Side-chain swaps in a nanobody against a RelE/StbE family toxin

A tryptophan sits on a strand of the target, an addiction module toxin of the RelE/StbE family from the Terrabacteria group, with tyrosine, leucine and isoleucine nearby. The site also takes in a lysine-rich helix and a loop rich in glutamate. The binder is a 117-residue nanobody. All structures and changes in binding here come from computation, not measurement.

Target sequence: MDYKIEFSKKAKKQFKSLPKLFQERLAPQINALASNPRPRGSIQLSGVEEDVYRIRVGDYRIVYEIYDKILLVWIIEMGHRREVYRKK

Starting nanobody: QVQLVESGGGLVQSGDSLRLSCTASGRDIDIYVMGWYRQAPGKRRELVADIRNFRPPNYADSVKGRFTISRDNTKDTVYLQMNSLKPEDTAVYYCNARDISSGQQYWGKGTQVTVSS

This is the structural model for those sequences.
Amino acid sequence: MDYKIEFSKKAKKQFKSLPKLFQERLAPQINALASNPRPRGSIQLSGVEEDVYRIRVGDYRIVYEIYDKILLVWIIEMGHRREVYRKK
Amino acid sequence: QVQLVESGGGLVQSGDSLRLSCTASGRDIDIYVMGWYRQAPGKRRELVADIRNFRPPNYADSVKGRFTISRDNTKDTVYLQMNSLKPEDTAVYYCNARDISSGQQYWGKGTQVTVSS
């Protein structure tokens, strides 16, 4: 059974701000979460809300939450690894 | 930076209703756990209710059935409807936003609710 993928407002803005080449690279990886929300190499984040995961695509990371009971993947944010570590 | 502004506090009588609002500026609230906390004089700050997308709201036992938390993500606002107020509900009520992915928290300055008998 496939999961529905939804994007936060933040994640939508972040994706649309990426160069087209990176959009084309990231989109298939995000879409693959619909059939396998915990792919090889996914990491469950600790110290935050339960069921929050990340995957990496090159130097980019995608942070998402899984809601198994309603078959939903909630894409929270994405970005370059360095920029995610820097607070404004 | 997220700024949270509470409103709707005041002085009411036991049994009355009051509606609190908390508006976030600077960020979309859909990626936060939004919550209301309260602190009475001489007591610890305690969770009253919180809400996040795709899950039922969570309530402290002392307010279940009387208080309702809700959110409007298009207005970046969270509400606390407080019915059947009691003197023990007297406290400063604080809005809180906790980022789901990082755990970073932001607090409002609070709004006073006073319930007279």
């Amino acid at each position: 059974m496939d999961y529905k993928i939804e994007f936060s407002k933040k994640a939508k803005k972040q994706f649309k701000s990426l160069p087209k080449l990176f959009q084309e690279r990231l989109a298939p990886q995000i879409n693959a979460l619909a059939s396998n929300p915990r792919p090889r190499g996914s990491i469950q984040l600790s110290g935050v809300e339960e069921d929050v995961y990340r995957i990496r695509v090159g130097d980019y990371r995608i942070v998402y939450e899984i809601y198994d009971k309603i078959l939903l993947v909630w894409i929270i944010e994405m970005g370059h690894r360095r920029e995610v570590y820097r607070k404004k | 930076q997220v700024q949270l502004v509470e409103s709707g506090g005041g002085l009411v009588q036991s049994g009355d209703s009051l509606r609190l609002s908390c508006t976030a500026s600077g960020r979309d609230i859909d990626i936060y756990v939004m919550g209301w906390y309260r602190q009475a004089p001489g007591k610890r700050r305690e969770l009253v209710a919180d809400i996040r997308n795709f899950r039922p709201p969570n309530y402290a036992d002392s307010v279940k059935g009387r208080f309702t938390i809700s959110r409007d993500n298009t207005k970046d606002t969270v509400y606390l409807q407080m019915n059947s107020l009691k003197p023990e509900d007297t406290a400063v009520y604080y809005c809180n936003a906790r980022d789901i992915s990082s755990g970073q928290q932001y607090w409002g300055k609070g709004t006073q609710v006073t319930v007279s008998s």

Numbering runs sequentially along each chain, not by an antibody scheme. At the start, the binder's CDR1 lies against the target's S8, K9 and K10, its CDR2 reaches Y67 and the tryptophan, W74, and its CDR3 meets E49 and I76. Every swap is in the binder, and each round is made on, and compared with, the best design so far.

Round 1. R52→H + N53→Y + F54→D: a much worse predicted binder. These CDR2 positions start with salt bridges from R52 to the target's E49 and E65, a backbone hydrogen bond from N53 to the target's Y67, and F54 nestled against the target's Y67, I70, L72 and W74. The variant has no reliable modelled pose. Removing a positive charge near glutamates and putting a carboxylate on a hydrophobic patch both look costly, but the effects cannot be separated.

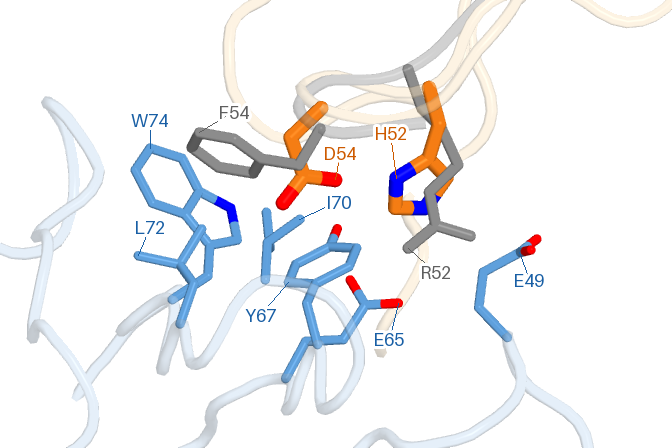
F54→D and R52→H laid onto the earlier pose near the target's E49, E65, Y67 and W74, with old side chains gray, new ones orange and target residues blue. Dashes in these pictures mark polar contacts in a single prediction; only those that persist from model to model count as bonds in the text.

Round 2. F54→N in the binder is expected to lower affinity for the target. Asparagine still meets the target's Y67, I70 and L72 but loses W74. A small polar amide probably covers this nonpolar surface less well than a phenyl ring. The starting design stays in place.

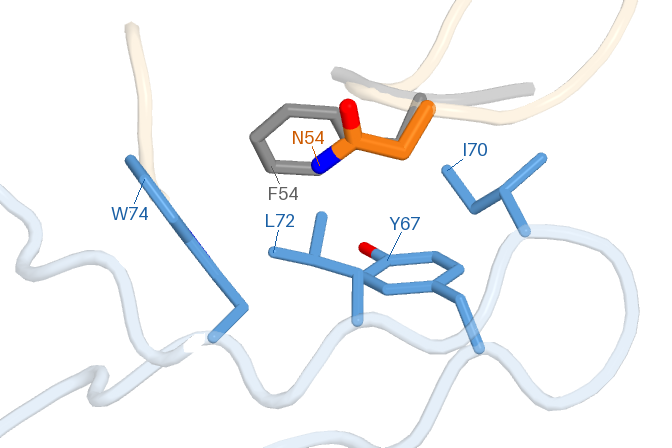
F54→N beside the target's Y67, I70, L72 and W74.

Round 3. For R98→L, the predicted call is better. This CDR3 position trades a salt bridge with the target's E49 for nonpolar contact with V48 in the same loop. Other contacts rearrange: the binder's R55 pairs with the target's E50, and its I100 gains V48 and E50, while R52 lets go of E49 and N53 loses its hydrogen bond to Y67. The benefit may lie in this new seating of the acidic loop as much as in leucine itself. L98 is carried forward.

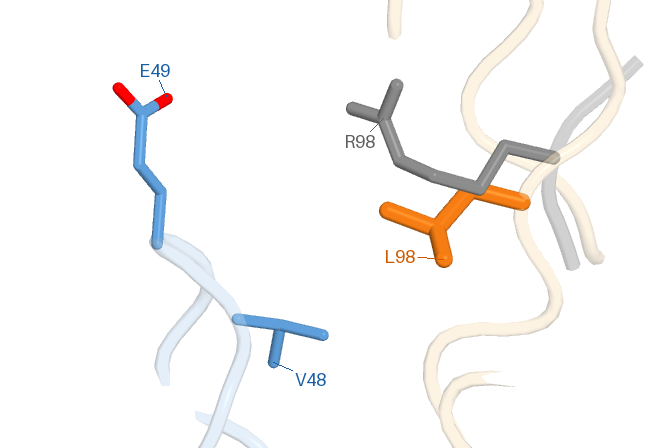
R98→L with the target's V48 and E49.

Round 4. The computed change in binding for F54→Y is a large decrease. Only a hydroxyl is added to the ring that rests on the target's Y67, I70, L72 and W74, yet the complex can no longer be placed with confidence. The patch may offer that hydroxyl neither room nor a partner. F54 stays.

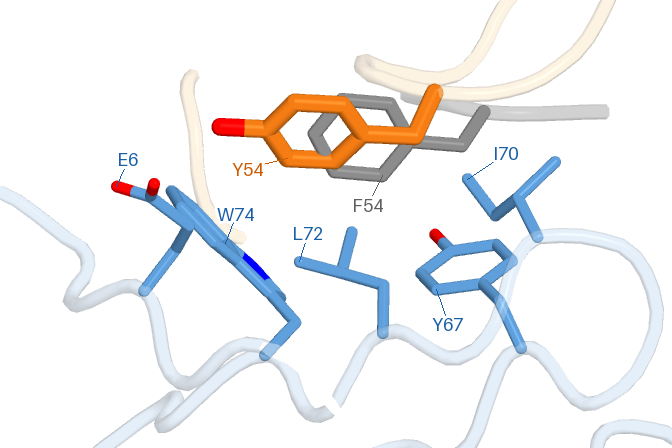
F54→Y among the target's E6, Y67, I70, L72 and W74.

Round 5. Introduced into this binder, S102→H is a predicted improvement for binding. Serine at this CDR3 position has no lasting contact with the target, whereas histidine hydrogen-bonds to the target's strand residue E77. The longer side chain seems to bring a donor within reach of the carboxylate. The best design so far now carries L98 and H102.

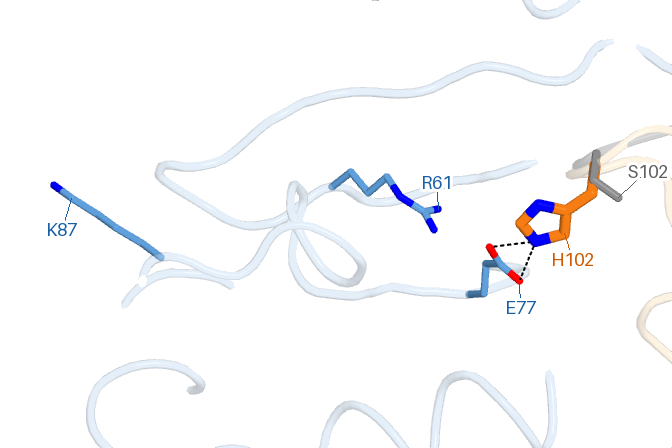
S102→H near the target's R61, E77 and K87.

Round 6. I100→L: a far weaker binder in the prediction. Isoleucine in CDR3 lies against the target's V48, E50, V52 and I76, and leucine holds on to V52 alone. The binder's R55 also loses its salt bridge to E50, although R55 picks up the target's Y67 and S101 picks up E77. In these surroundings, moving the branch point of the side chain appears to loosen the fit to the acidic loop. The swap is dropped.

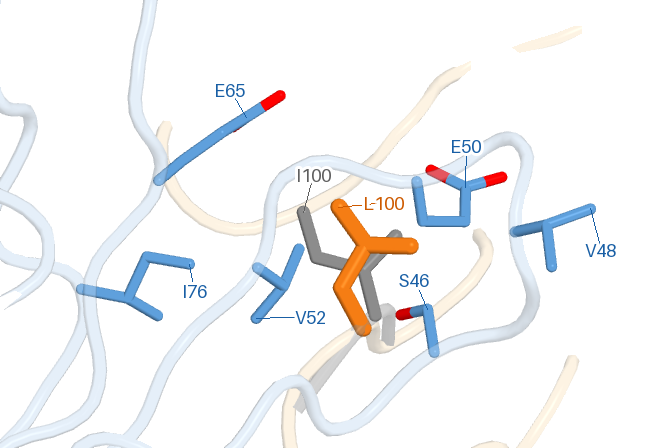
I100→L with the target's V48, E50, V52 and I76.

Round 7. V33→A + N53→H + R55→Y in the binder is expected to lower affinity sharply. Beforehand, V33 in CDR1 only grazes the target's E50, N53 only grazes Y67 and W74, and R55 forms a salt bridge with E50. Afterwards there is no dependable pose to inspect. The loss of the R55 charge is a plausible cause, but no round tests it alone, and the whole set is discarded.

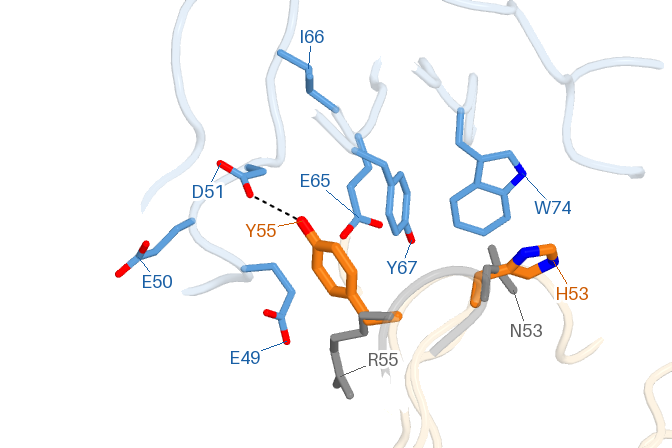
R55→Y and N53→H near the target's E49, E50, Y67 and W74.

Round 8. For D30→Y, the predicted call is much worse. The aspartate in CDR1 touches the target's S8 and W74, hydrogen-bonds to the backbone of K9, and uses its own backbone to bond to W74. With tyrosine, the modelled placement becomes uncertain. A short carboxylate is well suited to accepting a bond from a backbone amide, and a bulky ring probably cannot fill that role. D30 stays.

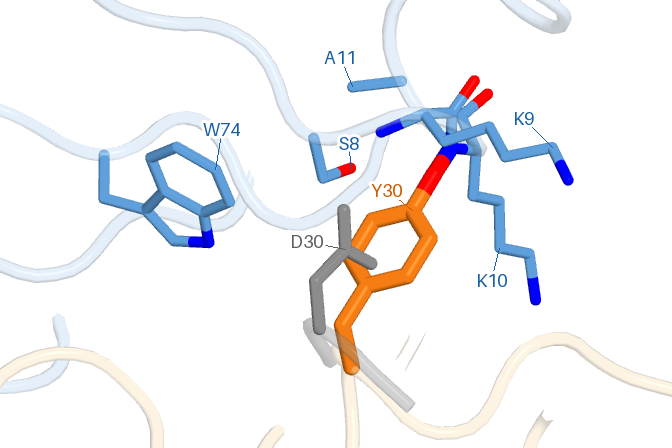
D30→Y beside the target's S8, K9, K10 and W74.

Round 9. The computed change in binding for I31→M is a steep drop. Methionine in this CDR1 position touches the target's K10 and I76, just as isoleucine does. The new feature is that the binder's R27 comes close to the like-charged K10. That may contribute, but the contacts do not explain so large a loss. I31 is kept.

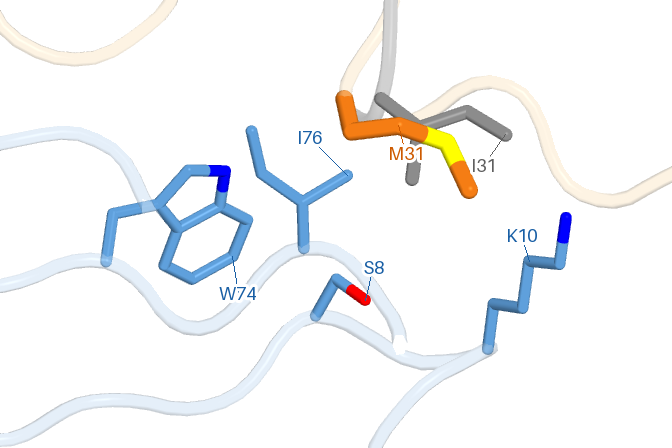
I31→M with the target's S8, K10, W74 and I76.

Round 10. Introduced into this binder, F54→W is a major predicted setback. Tryptophan keeps the target's Y67, I70, L72 and W74 and also reaches E6, but the pose shifts. The binder's I31 loses K10, R55 loses E50, I100 loses V48, and R27 approaches the positive K10. Restored links from the binder's R52 to E49 and from its framework N73 to K9 do not make up for this. The larger ring seems to fit only by displacing the rest of the nanobody, so F54 remains.

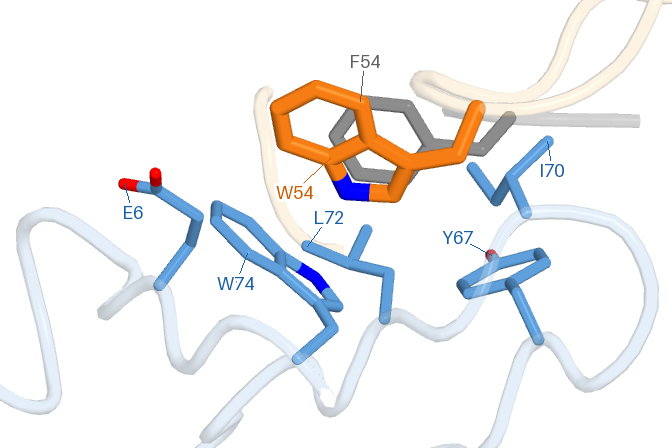
F54→W against the target's E6, Y67, I70, L72 and W74.

Round 11. V33→Y: a much poorer predicted binder. Where valine just brushes the target's E50, tyrosine lies against E49 and E65 and hydrogen-bonds to E65. The binder's R52 meanwhile switches its salt bridge from E65 to E49, its I100 loses E50, and its R27 again nears the target's K10. Tyrosine seems to win its contacts at the expense of an existing charge pair, and it is not kept.

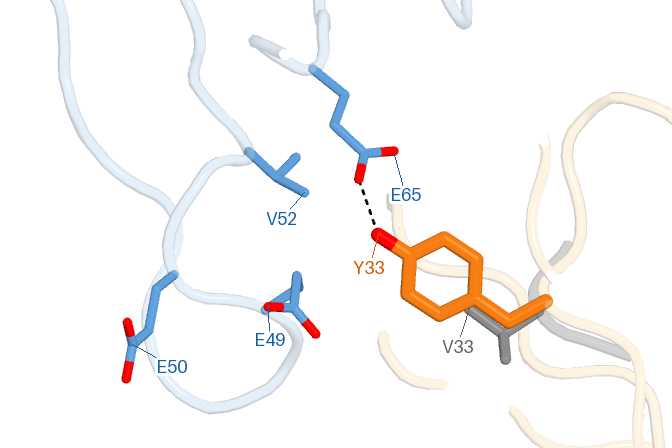
V33→Y among the target's E49, E50, V52 and E65.

Round 12. D30→H + S101→R + H102→N in the binder is expected to weaken affinity greatly. The set replaces the aspartate bonded to the target's K9 backbone, the histidine bonded to E77, and a CDR3 serine that skims the target's L45, V63, I76 and E77. No trustworthy pose results. Lost hydrogen bonds or crowding by arginine could be responsible, and none of the swaps is carried forward.

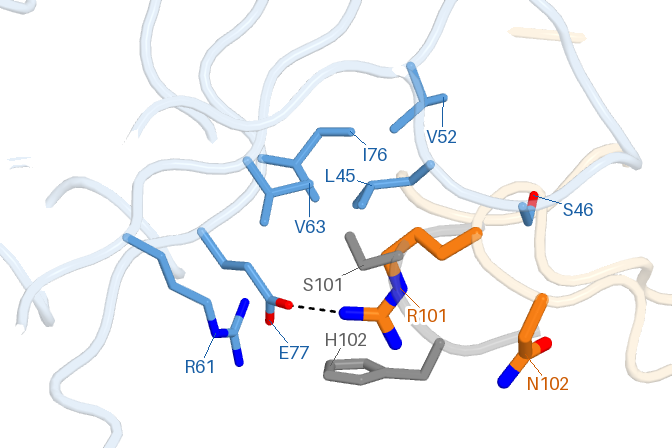
S101→R and H102→N near the target's L45, R61, V63, I76 and E77.

Round 13. For R52→I, the predicted call is far worse. Arginine in CDR2 lies along the target's E50 and forms a salt bridge with E65. Isoleucine has neither the reach nor the charge for this, and the variant finds no convincing pose. This single swap suggests that the acidic surface needs a positive partner here. R52 stays.

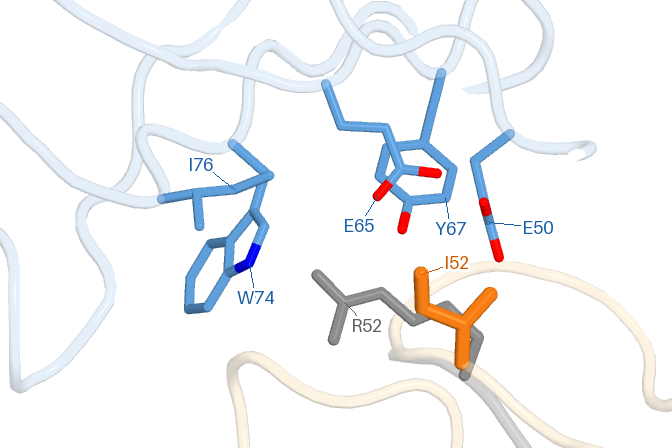
R52→I near the target's E50, E65, Y67 and W74.

Round 14. The computed change in binding for V33→R + N53→L + I100→L is an increase. R33 turns a glancing contact with the target's E50 into a salt bridge, and L53 rests on W74, which asparagine hardly reached. L100 keeps the target's V48, E50, V52 and I76, while the binder's R52 adds packing against E65 and S101 against E77. The same I100→L did badly alone in round 6, so its fit appears to depend on its neighbours. No single swap can take the credit, and all three enter the best design so far.

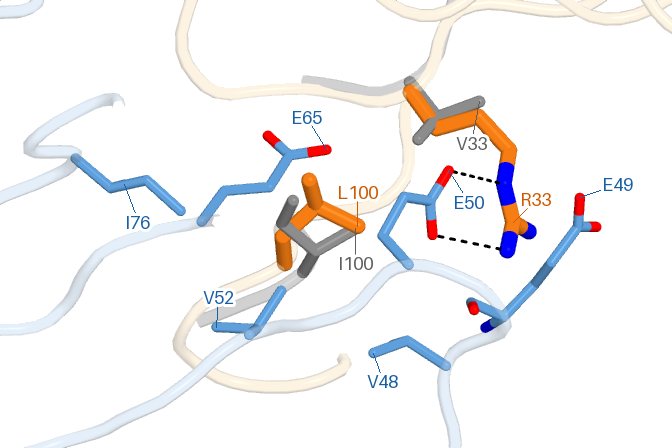
I100→L and V33→R with the target's V48, E49, E50, V52, E65 and I76.

Round 15. Introduced into this binder, R33→H is a large setback for predicted binding. The salt bridge to the target's E50 becomes a hydrogen bond. The binder's D28 also loses its salt bridge to the target's K9, while L98 sits closer against V48. Histidine is shorter and mostly uncharged, so it is probably a poorer match for the glutamate. R33 is retained.

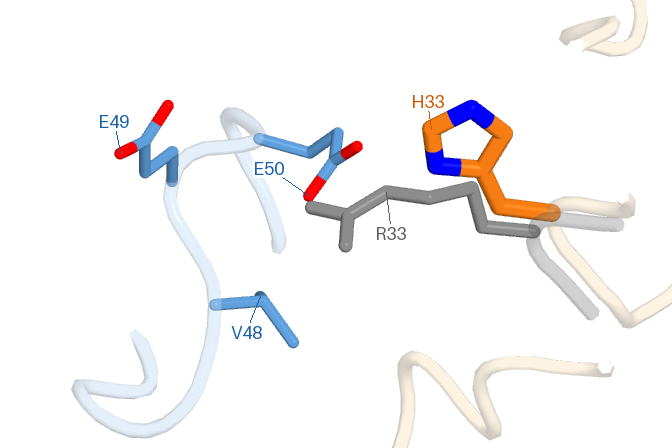
R33→H beside the target's V48, E49 and E50.

Round 16. I31→V: essentially no change in predicted binding. Valine, one carbon shorter, keeps the target's I76 and gives up K10. The K10 contact therefore looks dispensable, at least with a compact beta-branched residue here. With nothing gained, I31 stays.

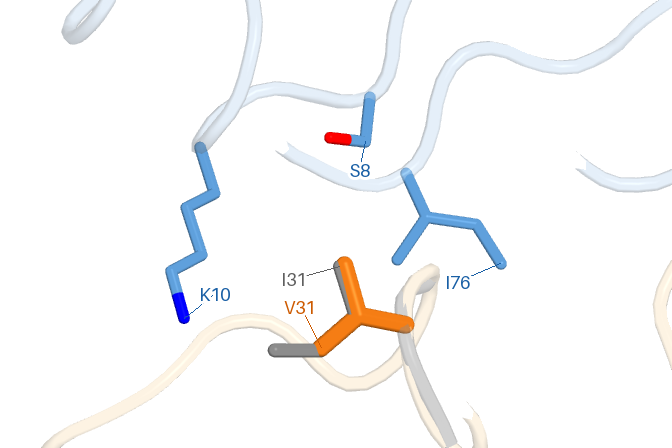
I31→V with the target's S8, K10 and I76.

Round 17. I31→L in the binder is expected to reduce affinity. Leucine does the reverse of valine, keeping the target's K10 and losing I76. Next door, the binder's D30 loses its contact with S8 and its hydrogen bonds to K9 and W74, which seems to outweigh gains by R33, L98 and S101 at the target's E50, V48 and E77. Methionine kept I76 and still did badly, so beta-branching may be what sets isoleucine and valine apart. The swap is set aside.

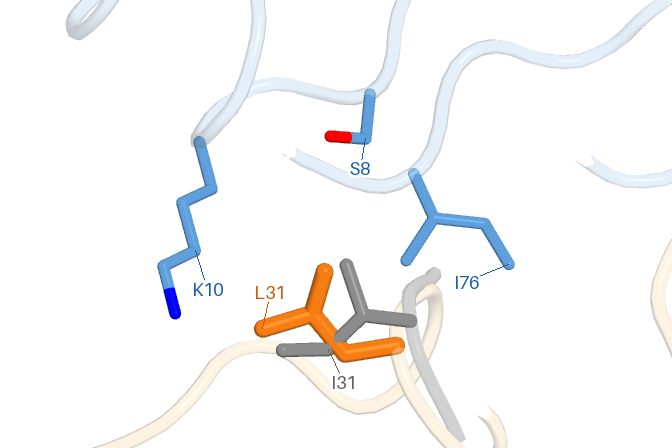
I31→L with the target's S8, K10 and I76.

Round 18. For D30→F, the predicted call is much worse. Phenylalanine has no side-chain acceptor to offer the target's K9 backbone, and it brings a large ring to where aspartate tucks against S8 and W74. As with tyrosine, no pose can be assigned with confidence, which points to a need for something small and polar. D30 remains.

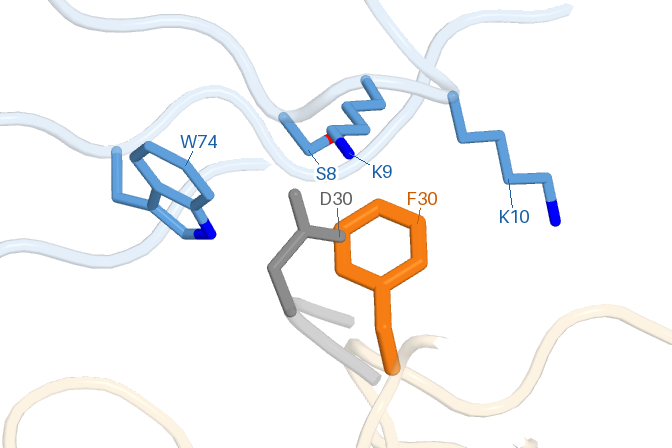
D30→F beside the target's S8, K9, K10 and W74.

Round 19. The computed change in binding for L98→F is negligible. Leucine by now has only a light touch on the target's V48. Phenylalanine settles against that valine, but the binder's L100 loses it, so one nonpolar contact seems simply to replace another. L98 is kept.

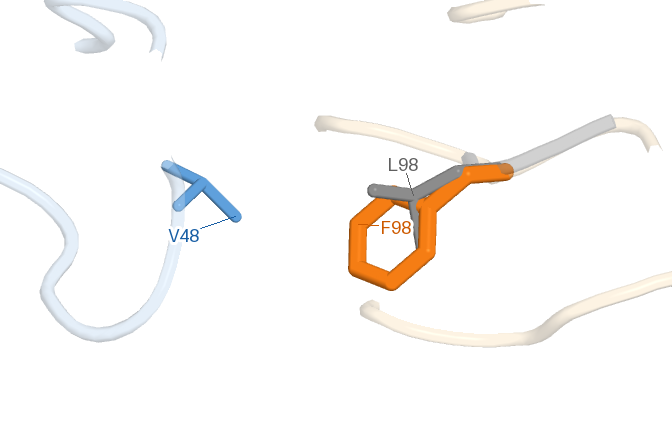
L98→F next to the target's V48.

The best design overall is that of round 14, which differs from the start by V33→R + N53→L + R98→L + I100→L + S102→H. It is predicted to bind far better than the starting nanobody, and its interface is modelled with confidence.

Final nanobody: QVQLVESGGGLVQSGDSLRLSCTASGRDIDIYRMGWYRQAPGKRRELVADIRLFRPPNYADSVKGRFTISRDNTKDTVYLQMNSLKPEDTAVYYCNALDLSHGQQYWGKGTQVTVSS

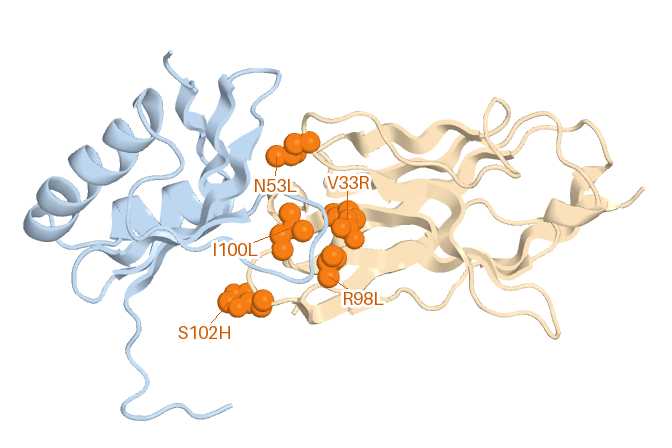
The whole final complex, with the target pale blue, the binder pale orange and the side chains that differ from the start as orange spheres.

Against this target, the predictions favor phenylalanine at binder position 54 on the patch formed by Y67, I70, L72 and W74, since smaller polar and larger aromatic replacements both fare worse. Beside the lysine-rich helix, they favor aspartate at binder position 30 to meet the K9 backbone, and isoleucine or valine at 31 against the target's I76.

For the target's E49, E50 and E65, the predictions favor long, positive side chains. Single swaps support the binder's R33 and R52, while the case for R55 rests on its salt bridges and a combined swap. Arginine is not favored everywhere: binder position 98, by the target's V48, does better with leucine, and phenylalanine serves about equally. Histidine at 102 supplies a hydrogen bond to the target's E77. Position 100 suits a branched aliphatic residue spanning the target's V48, V52 and I76, with leucine favored only in the company of R33 and L53.

The predictions argue against aromatic rings at binder position 30, tyrosine or histidine at 33, methionine or leucine at 31, loss of the charge at 52, and added bulk at 54, where even an extra target contact comes at the cost of the surrounding fit.